Mutating a Minibinder Against an Acyl-CoA Thioesterase

The target is an acyl-CoA thioesterase from Nonlabens sp., and the sequence used here may be a single domain of it. Enzymes of this family split acyl-CoA thioesters into a free acid and coenzyme A. The binder is a minibinder, a small protein of 74 residues.

Target sequence: MKYIDKRIKQSRTSIFKAIFPKTTNHHDTLFRGTALPLMDEVSVICAARFSRKNVVPINTDQIEYKKPFPLASIIELVGHFAKVGKTNFVVETYTYIEDMYCYCREKVVTGIFTFVAIGADKKPSSII

Starting binder sequence: MNLEFDARGVESFRLVVRTDEDGRIHVEIALETEDGREYFIPVRVPASSIEEVRREFREIVREFLRERRRRRRR

Here is the predicted structure of the unmutated complex.
């Protein structure tokens, strides 16, 4: 097992969020107002934990999701470090939804986020 | 997980869950109050897996929703 594989595993980050009645009746609002901002958050946390440096997002590639976006009582967002280059790297994020009472959990969104680590001199910096 | 907090004045909450180098699970509660302020509270969690954290969160949400129903009825 490679040292990089250990760092990848150790940078994994999850966010669990409860969805309250005001937001559960609106499919688009749940996706755009709740899930997407949390996908950004978990991806940045995962990226920062792996690099141990300030990180700057450079793009968001491929956000795939079910339509209509299912209503849920709980969402879980997972940031997983997917690929590493010298100064850029990729975090893959997943959004799972769960009905609190039926214990069924479903992956509904996948997002790809690319970051650059910057050093103290404000220039791209190595993370390996 | 033994999580206790007063639901009064809390608009929403989420858990941020991460695993350290030894495989231990660390949890913070992020609370958002009705005035929009956000607080981070470290939580000591006896859970050894993400599945255990997920199960505990589900129970916390159930209790929070029960508490809100009691207040609405009053």
């Amino acid at each position: 097992m490679k040292y990089i594989d250990k760092r990848i595993k150790q940078s994994r980050t999850s966010i669990f969020k409860a969805i309250f009645p005001k937001t559960t009746n609106h499919h688009d609002t749940l996706f755009r107002g709740t899930a997407l901002p949390l996908m950004d958050e978990v991806s940045v946390i995962c990226a920062a934990r792996f690099s141990r440096k300030n990180v700057v997002p450079i793009n968001t590639d491929q956000i795939e999701y079910k339509k209509p976006f299912p209503l849920a009582s709980i969402i879980e967002l997972v940031g997983h470090f997917a690929k590493v280059g010298k100064t850029n790297f990729v975090v893959e994020t997943y959004t799972y939804i769960e009905d609190m009472y039926c214990y069924c959990r479903e992956k509904v969104v996948t997002g790809i986020f690319t970051f650059v680590a910057i050093g103290a001199d404000k220039k791209p910096s190595s993370i390996i | 997980m033994n999580l206790e907090f007063d639901a009064r004045g809390v608009e929403s909450f989420r858990l941020v869950v991460r695993t350290d180098e030894d495989g231990r699970i660390h949890v913070e509660i992020a609370l958002e109050t009705e005035d929009g302020r956000e607080y981070f509270i470290p939580v000591r969690v006896p859970a050894s897996s993400i599945e255990e954290v997920r199960r505990e969160f589900r129970e916390i949400v159930r209790e929070f929703l029960r508490e809100r129903r009691r207040r609405r009825r009053r």

The site on the target centers on a strand running from Thr13 to Ala18, with Phe20 in the loop just beyond. Around it lie Ile74, Met100 and Tyr103, the acidic residues Glu41, Glu76 and Glu98, and the basic residues Arg49 and Arg105. It therefore offers both greasy surface and charge.

The binder meets this site with two elements. Its first strand, from Phe13 to Thr19, lies along the target strand, and backbone hydrogen bonds link Leu15 to target Phe16 and Val17 to target Ser14. Its first helix supplies Arg54, Phe57, Arg58, Val61, Arg62, Phe64 and Leu65. Arg14, Arg54 and Arg58 form salt bridges with target Glu41, Glu76 and Glu98, in that order.

The structures and the rankings below are all calculated, and nothing here has been measured in a laboratory. Each design is compared with the current lead, the best design so far, which at first is the starting sequence.

The first design carries one mutation, Glu11Ile, and its predicted binding is unchanged, so the current lead stays as it is. Residue 11 sits in the loop before the binder's first strand. Glu11 has no lasting contact with the target in the starting model, and Ile11 only grazes target Phe20. A side chain with so little to touch would be expected to matter little, whatever its polarity.

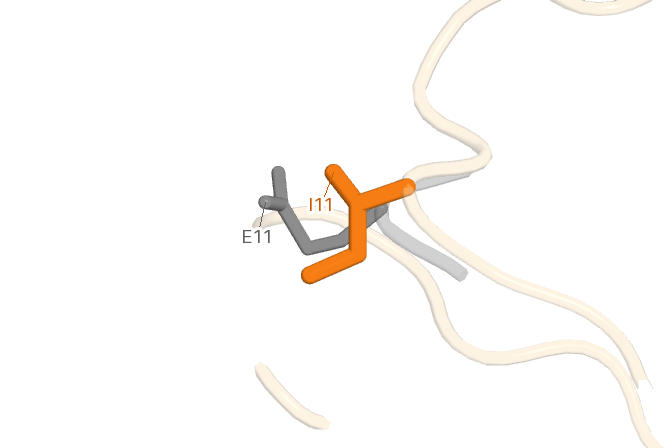
Binder mutation Glu11Ile in close-up, with the old side chain gray and the new one orange; target residues would be blue, but none lies close enough to be drawn. Dashes in these pictures mark polar contacts in a single prediction; a bond that most other predictions lack is treated as absent in the text.

The next design combines Ser12Asn, Glu21Arg and Phe64Lys, and it ranks far better than the current lead. All three mutations are carried forward. Ser12, in a loop, hydrogen-bonds to target Lys17, while Asn12 makes only slight contact with it. Arg21, in another loop, still touches target Gln10 as Glu21 did. On the helix, Lys64 keeps the contact with target Phe20 that Phe64 had. These local changes do not explain so large a gain, and because the mutations arrive together, none can be given the credit.

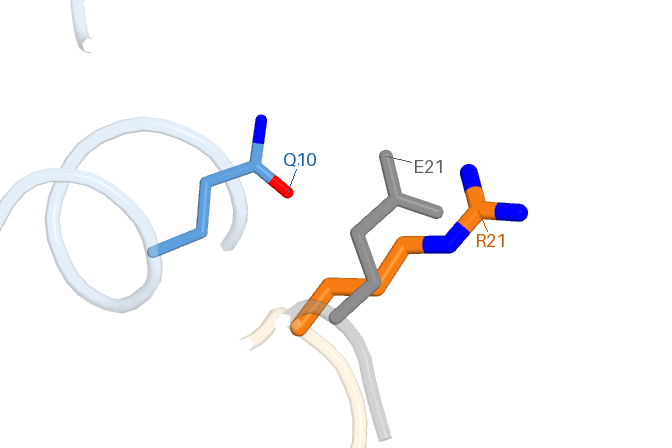
Binder mutation Glu21Arg beside target Gln10.

Leu65Gln, tried on the new lead, is strongly disfavored by the calculation and is dropped. Leu65 lies near the end of the helix, where it rests against target Phe20 and Met100. The model gives no dependable placement for Gln65, so its contacts cannot be read. A likely reason is polarity: glutamine brings an amide to a spot where leucine meets two nonpolar side chains.

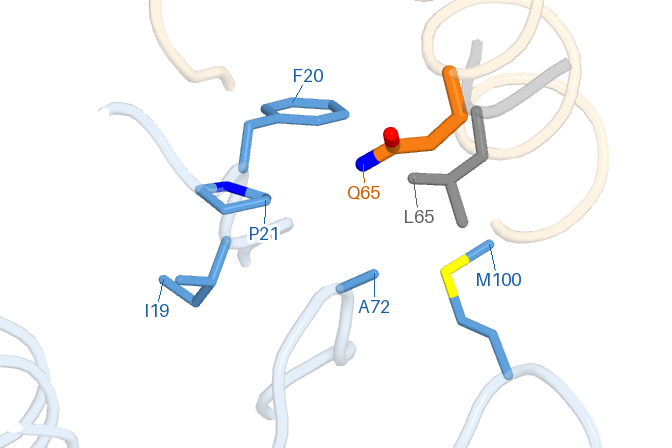
Binder mutation Leu65Gln near target Phe20 and Met100.

Val53Gln also ranks far worse, and the current lead is kept. Val53 is on the helix and touches target Phe16. Where Gln53 would settle is uncertain in the model. As at position 65, a polar side chain replaces a nonpolar one beside an aromatic ring, which probably suits this spot poorly.

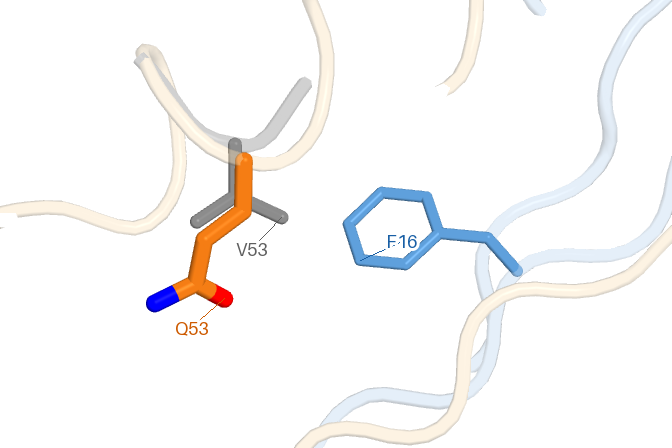
Binder mutation Val53Gln next to target Phe16.

With Phe57Trp, predicted binding is greatly reduced, and the mutation is not kept. Phe57 is in the middle of the helix and touches four target residues: Phe16, Lys17, Ala18 and Ile74. The calculation does not place Trp57 with confidence. Both side chains are aromatic, so the difference may be size, with tryptophan too bulky for a spot that phenylalanine already fills.

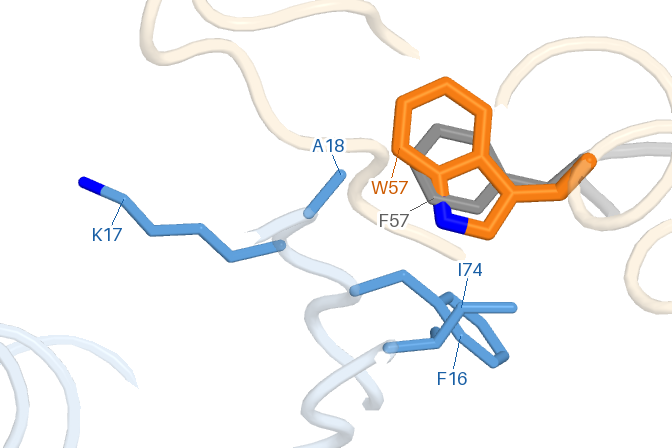
Binder mutation Phe57Trp among target Phe16, Lys17, Ala18 and Ile74.

Leu15Gln, Arg54His and Phe57Met are tested together, and the result ranks far worse; none is carried forward. In the current lead, Leu15 on the strand touches target Phe16 and pairs with it through the backbone. Arg54 on the helix touches Phe16 and Arg105 of the target and forms a salt bridge with target Glu76, though its charge also sits close to that of Arg105. Phe57 has the four contacts just described. None of the three new side chains has a trustworthy position. The set removes a nonpolar side chain, an aromatic ring and a full positive charge at once, any of which could contribute, and the design cannot separate them.

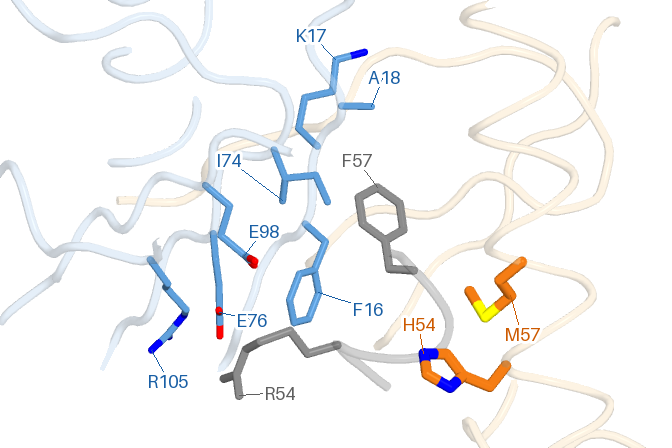
Binder mutations Arg54His and Phe57Met, laid onto the earlier design's pose, near target Phe16, Ile74 and Glu76.

Another triple, Arg14Leu, Val53Leu and Arg54Ile, is strongly disfavored by the calculation, and the lead does not change. Arg14 on the strand touches target Ile15 and Lys17 and forms a salt bridge with target Glu41. Val53 and Arg54 keep the roles already given. The model leaves all three replacements without a reliable pose. Two arginines that face acidic target residues become uncharged here, which is a plausible cause, but the share of each mutation is unknown.

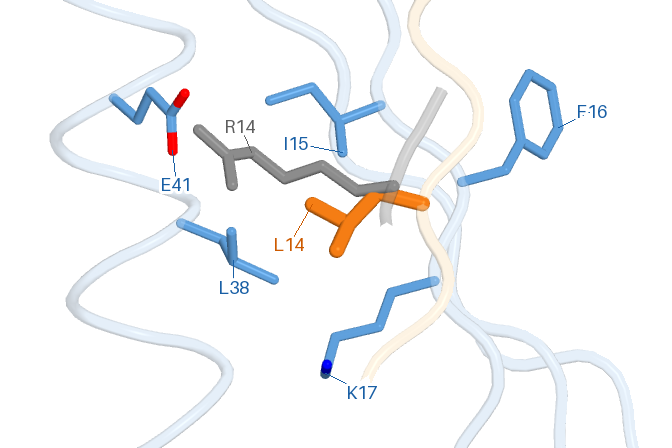
Binder mutation Arg14Leu near target Ile15, Lys17 and Glu41.

Phe13Met, Leu15Ile and Val16Met, all on the strand, make a design that ranks far worse, and it is set aside. This time the new side chains are placed. Met13 pairs with target Ala18 through the backbone and touches target Phe20, where Phe13 only brushes Lys17. Ile15 keeps both of Leu15's interactions with target Phe16. Met16 rests against target Thr13, Ile15 and Ile45, which Val16 touches only lightly. Glu11 loses its contact with target Phe20, but on balance the listed contacts look no poorer, so they do not explain the drop.

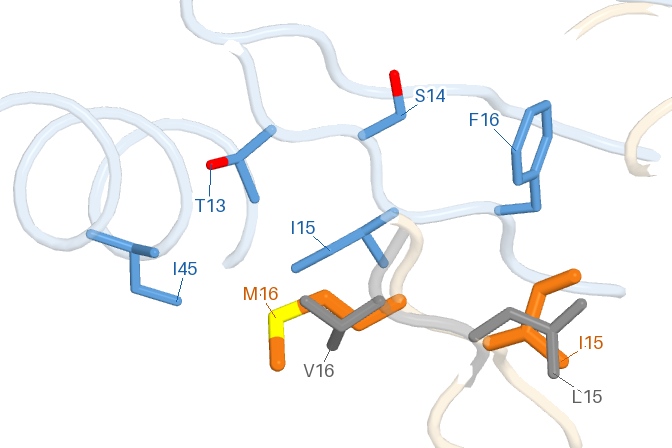
Binder mutations Val16Met and Leu15Ile along target Ser14, Ile15 and Phe16.

For the set Glu11Phe, Phe13Gln and Leu15Trp, predicted binding is again greatly reduced, and the current lead stands. In that lead, Glu11 has a backbone hydrogen bond to target Lys17 and touches target Phe20, Phe13 makes light contact with Lys17, and Leu15 pairs with and touches Phe16. The new side chains cannot be located with confidence. Bulk at positions 11 and 15 and polarity at 13 are possible causes, but they are not separated.

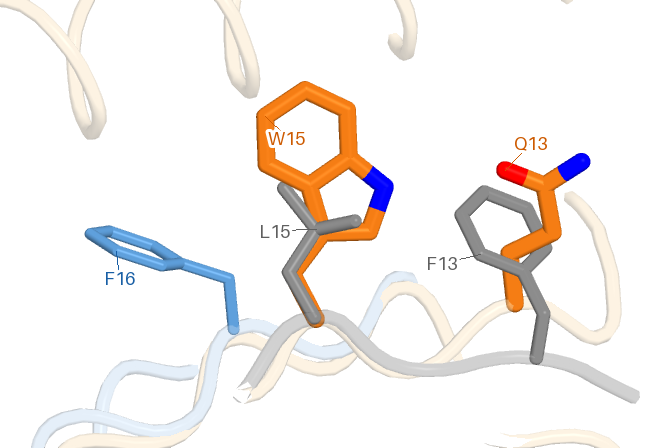
Binder mutations Leu15Trp and Phe13Gln, laid onto the earlier design's pose, near target Phe16.

Arg58Trp alone ranks far worse and is rejected. Arg58, on the helix, touches target Ile74 and forms a salt bridge with target Glu98. Trp58 is placed, and it touches more of the target: Ser73, Ile74, Asp99 and Met100. What it lacks is a positive charge to answer Glu98, and that loss probably outweighs the added contact.

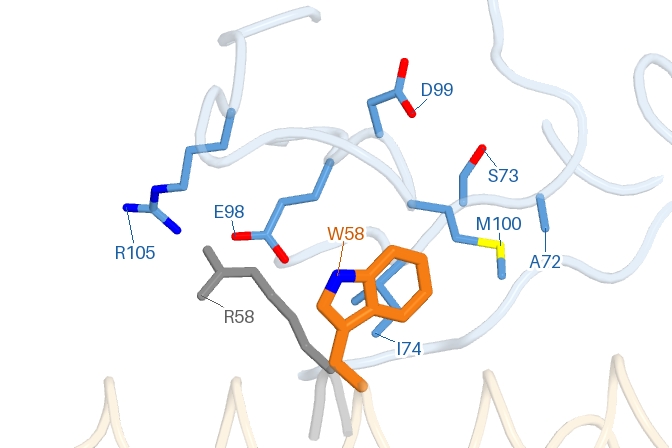
Binder mutation Arg58Trp near target Ile74, Glu98 and Met100.

A design with Arg14Phe, Val17Asn and Arg54Gln is also strongly disfavored, and nothing from it is kept. Arg14 and Arg54 are the partners of target Glu41 and Glu76. Val17 on the strand pairs with target Ser14 through the backbone and touches Ser14 and Phe16. The model offers no firm position for any of the replacements. The loss of two positive charges near acidic residues may again weigh here, though Val17Asn could contribute too.

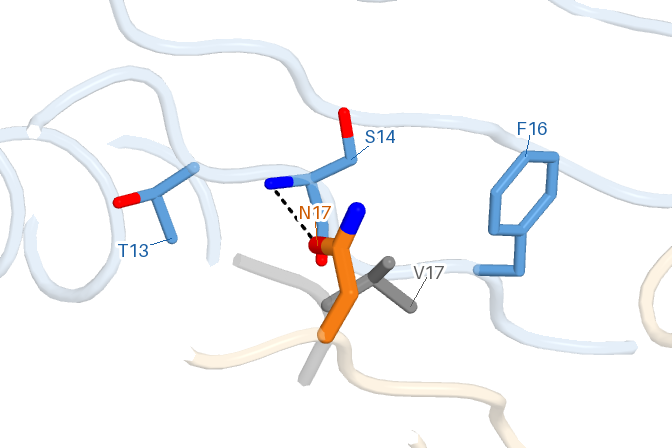
Binder mutation Val17Asn near target Ser14 and Phe16.

Arg58Asn returns to position 58 by itself, and predicted binding falls far below that of the current lead, which remains in place. Asn58 has no dependable pose. Like tryptophan, asparagine carries no charge to pair with target Glu98, so the same inference covers both.

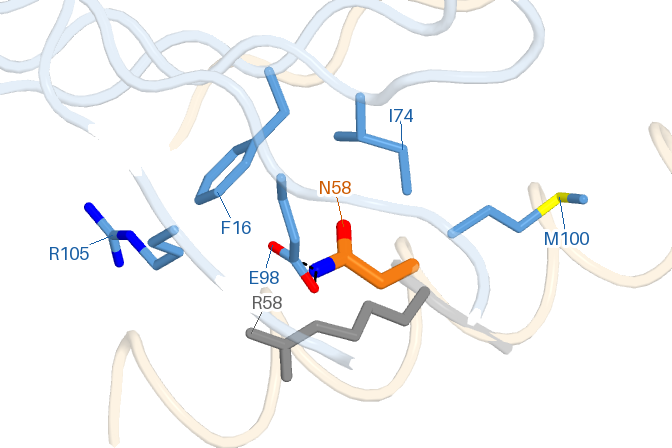
Binder mutation Arg58Asn near target Ile74 and Glu98.

Arg14Asp, a reversal of charge, ranks worse than the current lead, by a plain rather than a large margin, and is not adopted. Asp14 gives up the salt bridge with target Glu41 and forms one with target Lys17 instead. An acidic side chain near Glu41 would be expected to be unfavorable, and the new partner does not seem to make up for it. Contacts shift elsewhere as well, including the loss of the salt bridge between Arg54 and target Glu76.

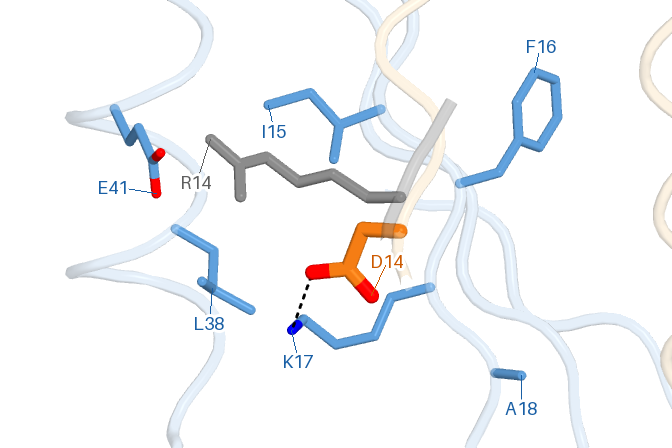
Binder mutation Arg14Asp between target Lys17 and Glu41.

Glu11Arg, Val17Ala and Arg68Ala together give a design that ranks worse, again plainly but not drastically, and the lead is unchanged. Arg11 has no lasting target contact. Ala17 keeps the backbone pairing with target Ser14 but loses Val17's touch on Ser14 and Phe16. Ala68, near the end of the helix, no longer reaches target Phe20 as Arg68 does. Smaller side chains at 17 and 68 leave less to touch, a reasonable explanation, but the three effects stay entangled.

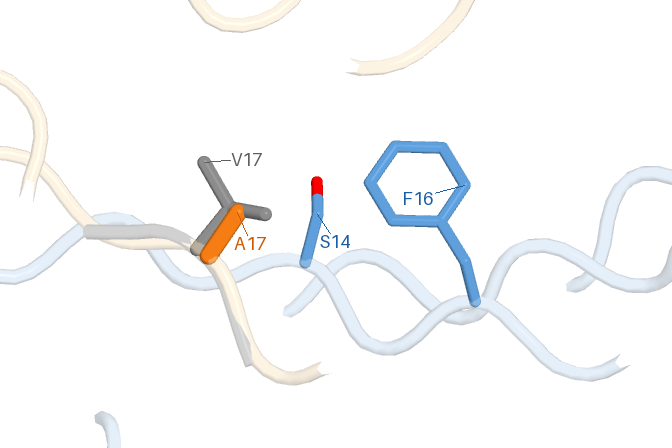
Binder mutation Val17Ala near target Ser14 and Phe16.

Arg68Lys makes no real difference to predicted binding, and the current lead is retained. Lys68 only skims target Phe20, where Arg68 has a fuller contact. The positive charge is preserved, which may be why the exchange is tolerated.

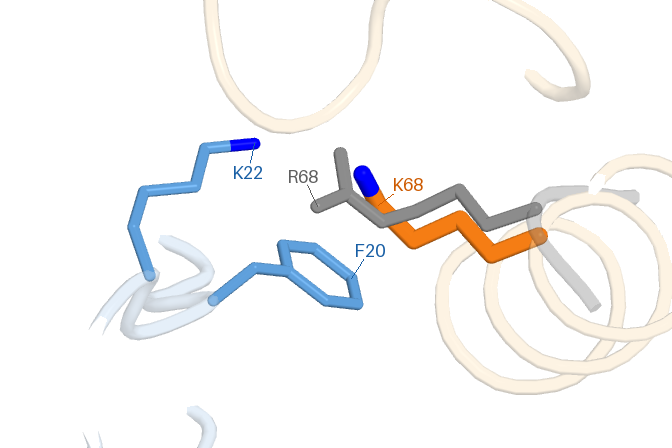
Binder mutation Arg68Lys near target Phe20 and Lys22.

Ile50Met is favored by the calculation: the design ranks better, by a plain margin, and becomes the current lead. Residue 50 is on the helix and touches target Phe16 both before and after, one nonpolar side chain replacing another. Elsewhere, Arg58 gains contact with target Tyr103, while Glu11 and Lys64 lose theirs with Phe20 and Phe57 loses Ala18. This mixed balance does not explain the gain.

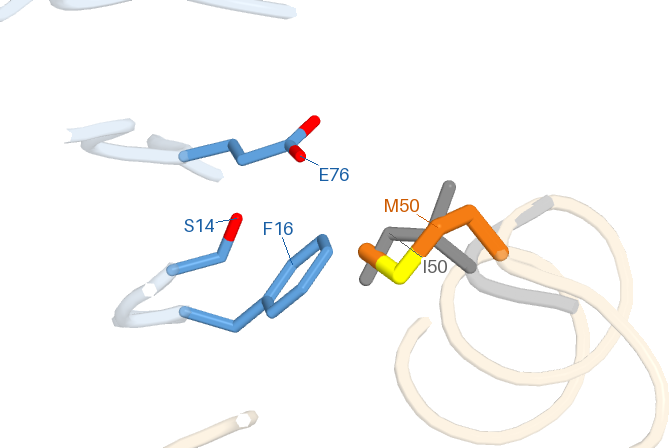
Binder mutation Ile50Met next to target Phe16.

The best design overall thus carries Ser12Asn, Glu21Arg, Ile50Met and Phe64Lys, and it ranks far better than the starting sequence.

Final binder sequence: MNLEFDARGVENFRLVVRTDRDGRIHVEIALETEDGREYFIPVRVPASSMEEVRREFREIVREKLRERRRRRRR

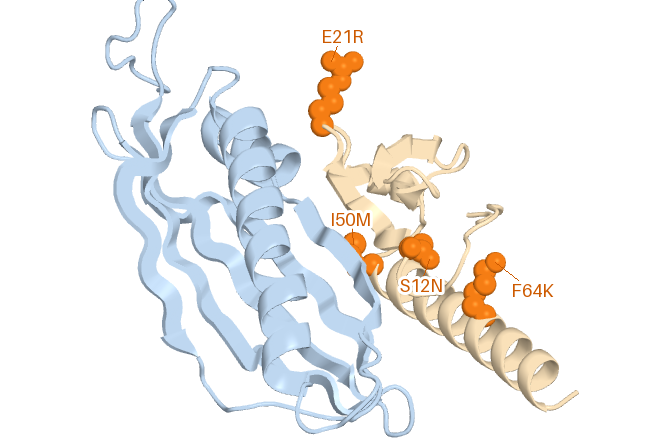
The whole final complex, with the target pale blue, the binder pale orange, and the side chains that differ from the start shown as orange spheres.

What does this target want from a binder? The predictions favor nonpolar side chains on the helix where it meets the target's greasy surface. Leucine at 65, beside Phe20, and valine at 53, beside Phe16, each rank far above glutamine. Phenylalanine at 57 ranks far above tryptophan; methionine there fails only in a mixed set, so its own effect is unknown. At 50, methionine is preferred to isoleucine.

Positive charge is favored where the target is acidic. The clearest case is Arg58, opposite Glu98, since tryptophan and asparagine each fail alone. Arg14, opposite Glu41, is preferred to aspartate in a direct test, and its uncharged replacements appear only in losing sets. Arg54, opposite Glu76, looks valuable for the same reason, but it is never tested by itself.

On the strand, the safest course is to keep Phe13, Leu15, Val16 and Val17. Every set that alters them ranks worse, although no single mutation there is isolated. Retaining a backbone pairing or adding contacts does not guarantee a better rank, as the methionine and isoleucine set shows.

The edges look more forgiving. Lysine and arginine are about equal at 68, and isoleucine at 11 is neutral in the starting design. Asn12, Arg21 and Lys64 are favored as a group, with their separate shares unresolved. The predictions advise against placing polar side chains at 53 or 65, extra bulk at 57, or anything uncharged at 58. Whether the final design truly binds remains a question for experiment.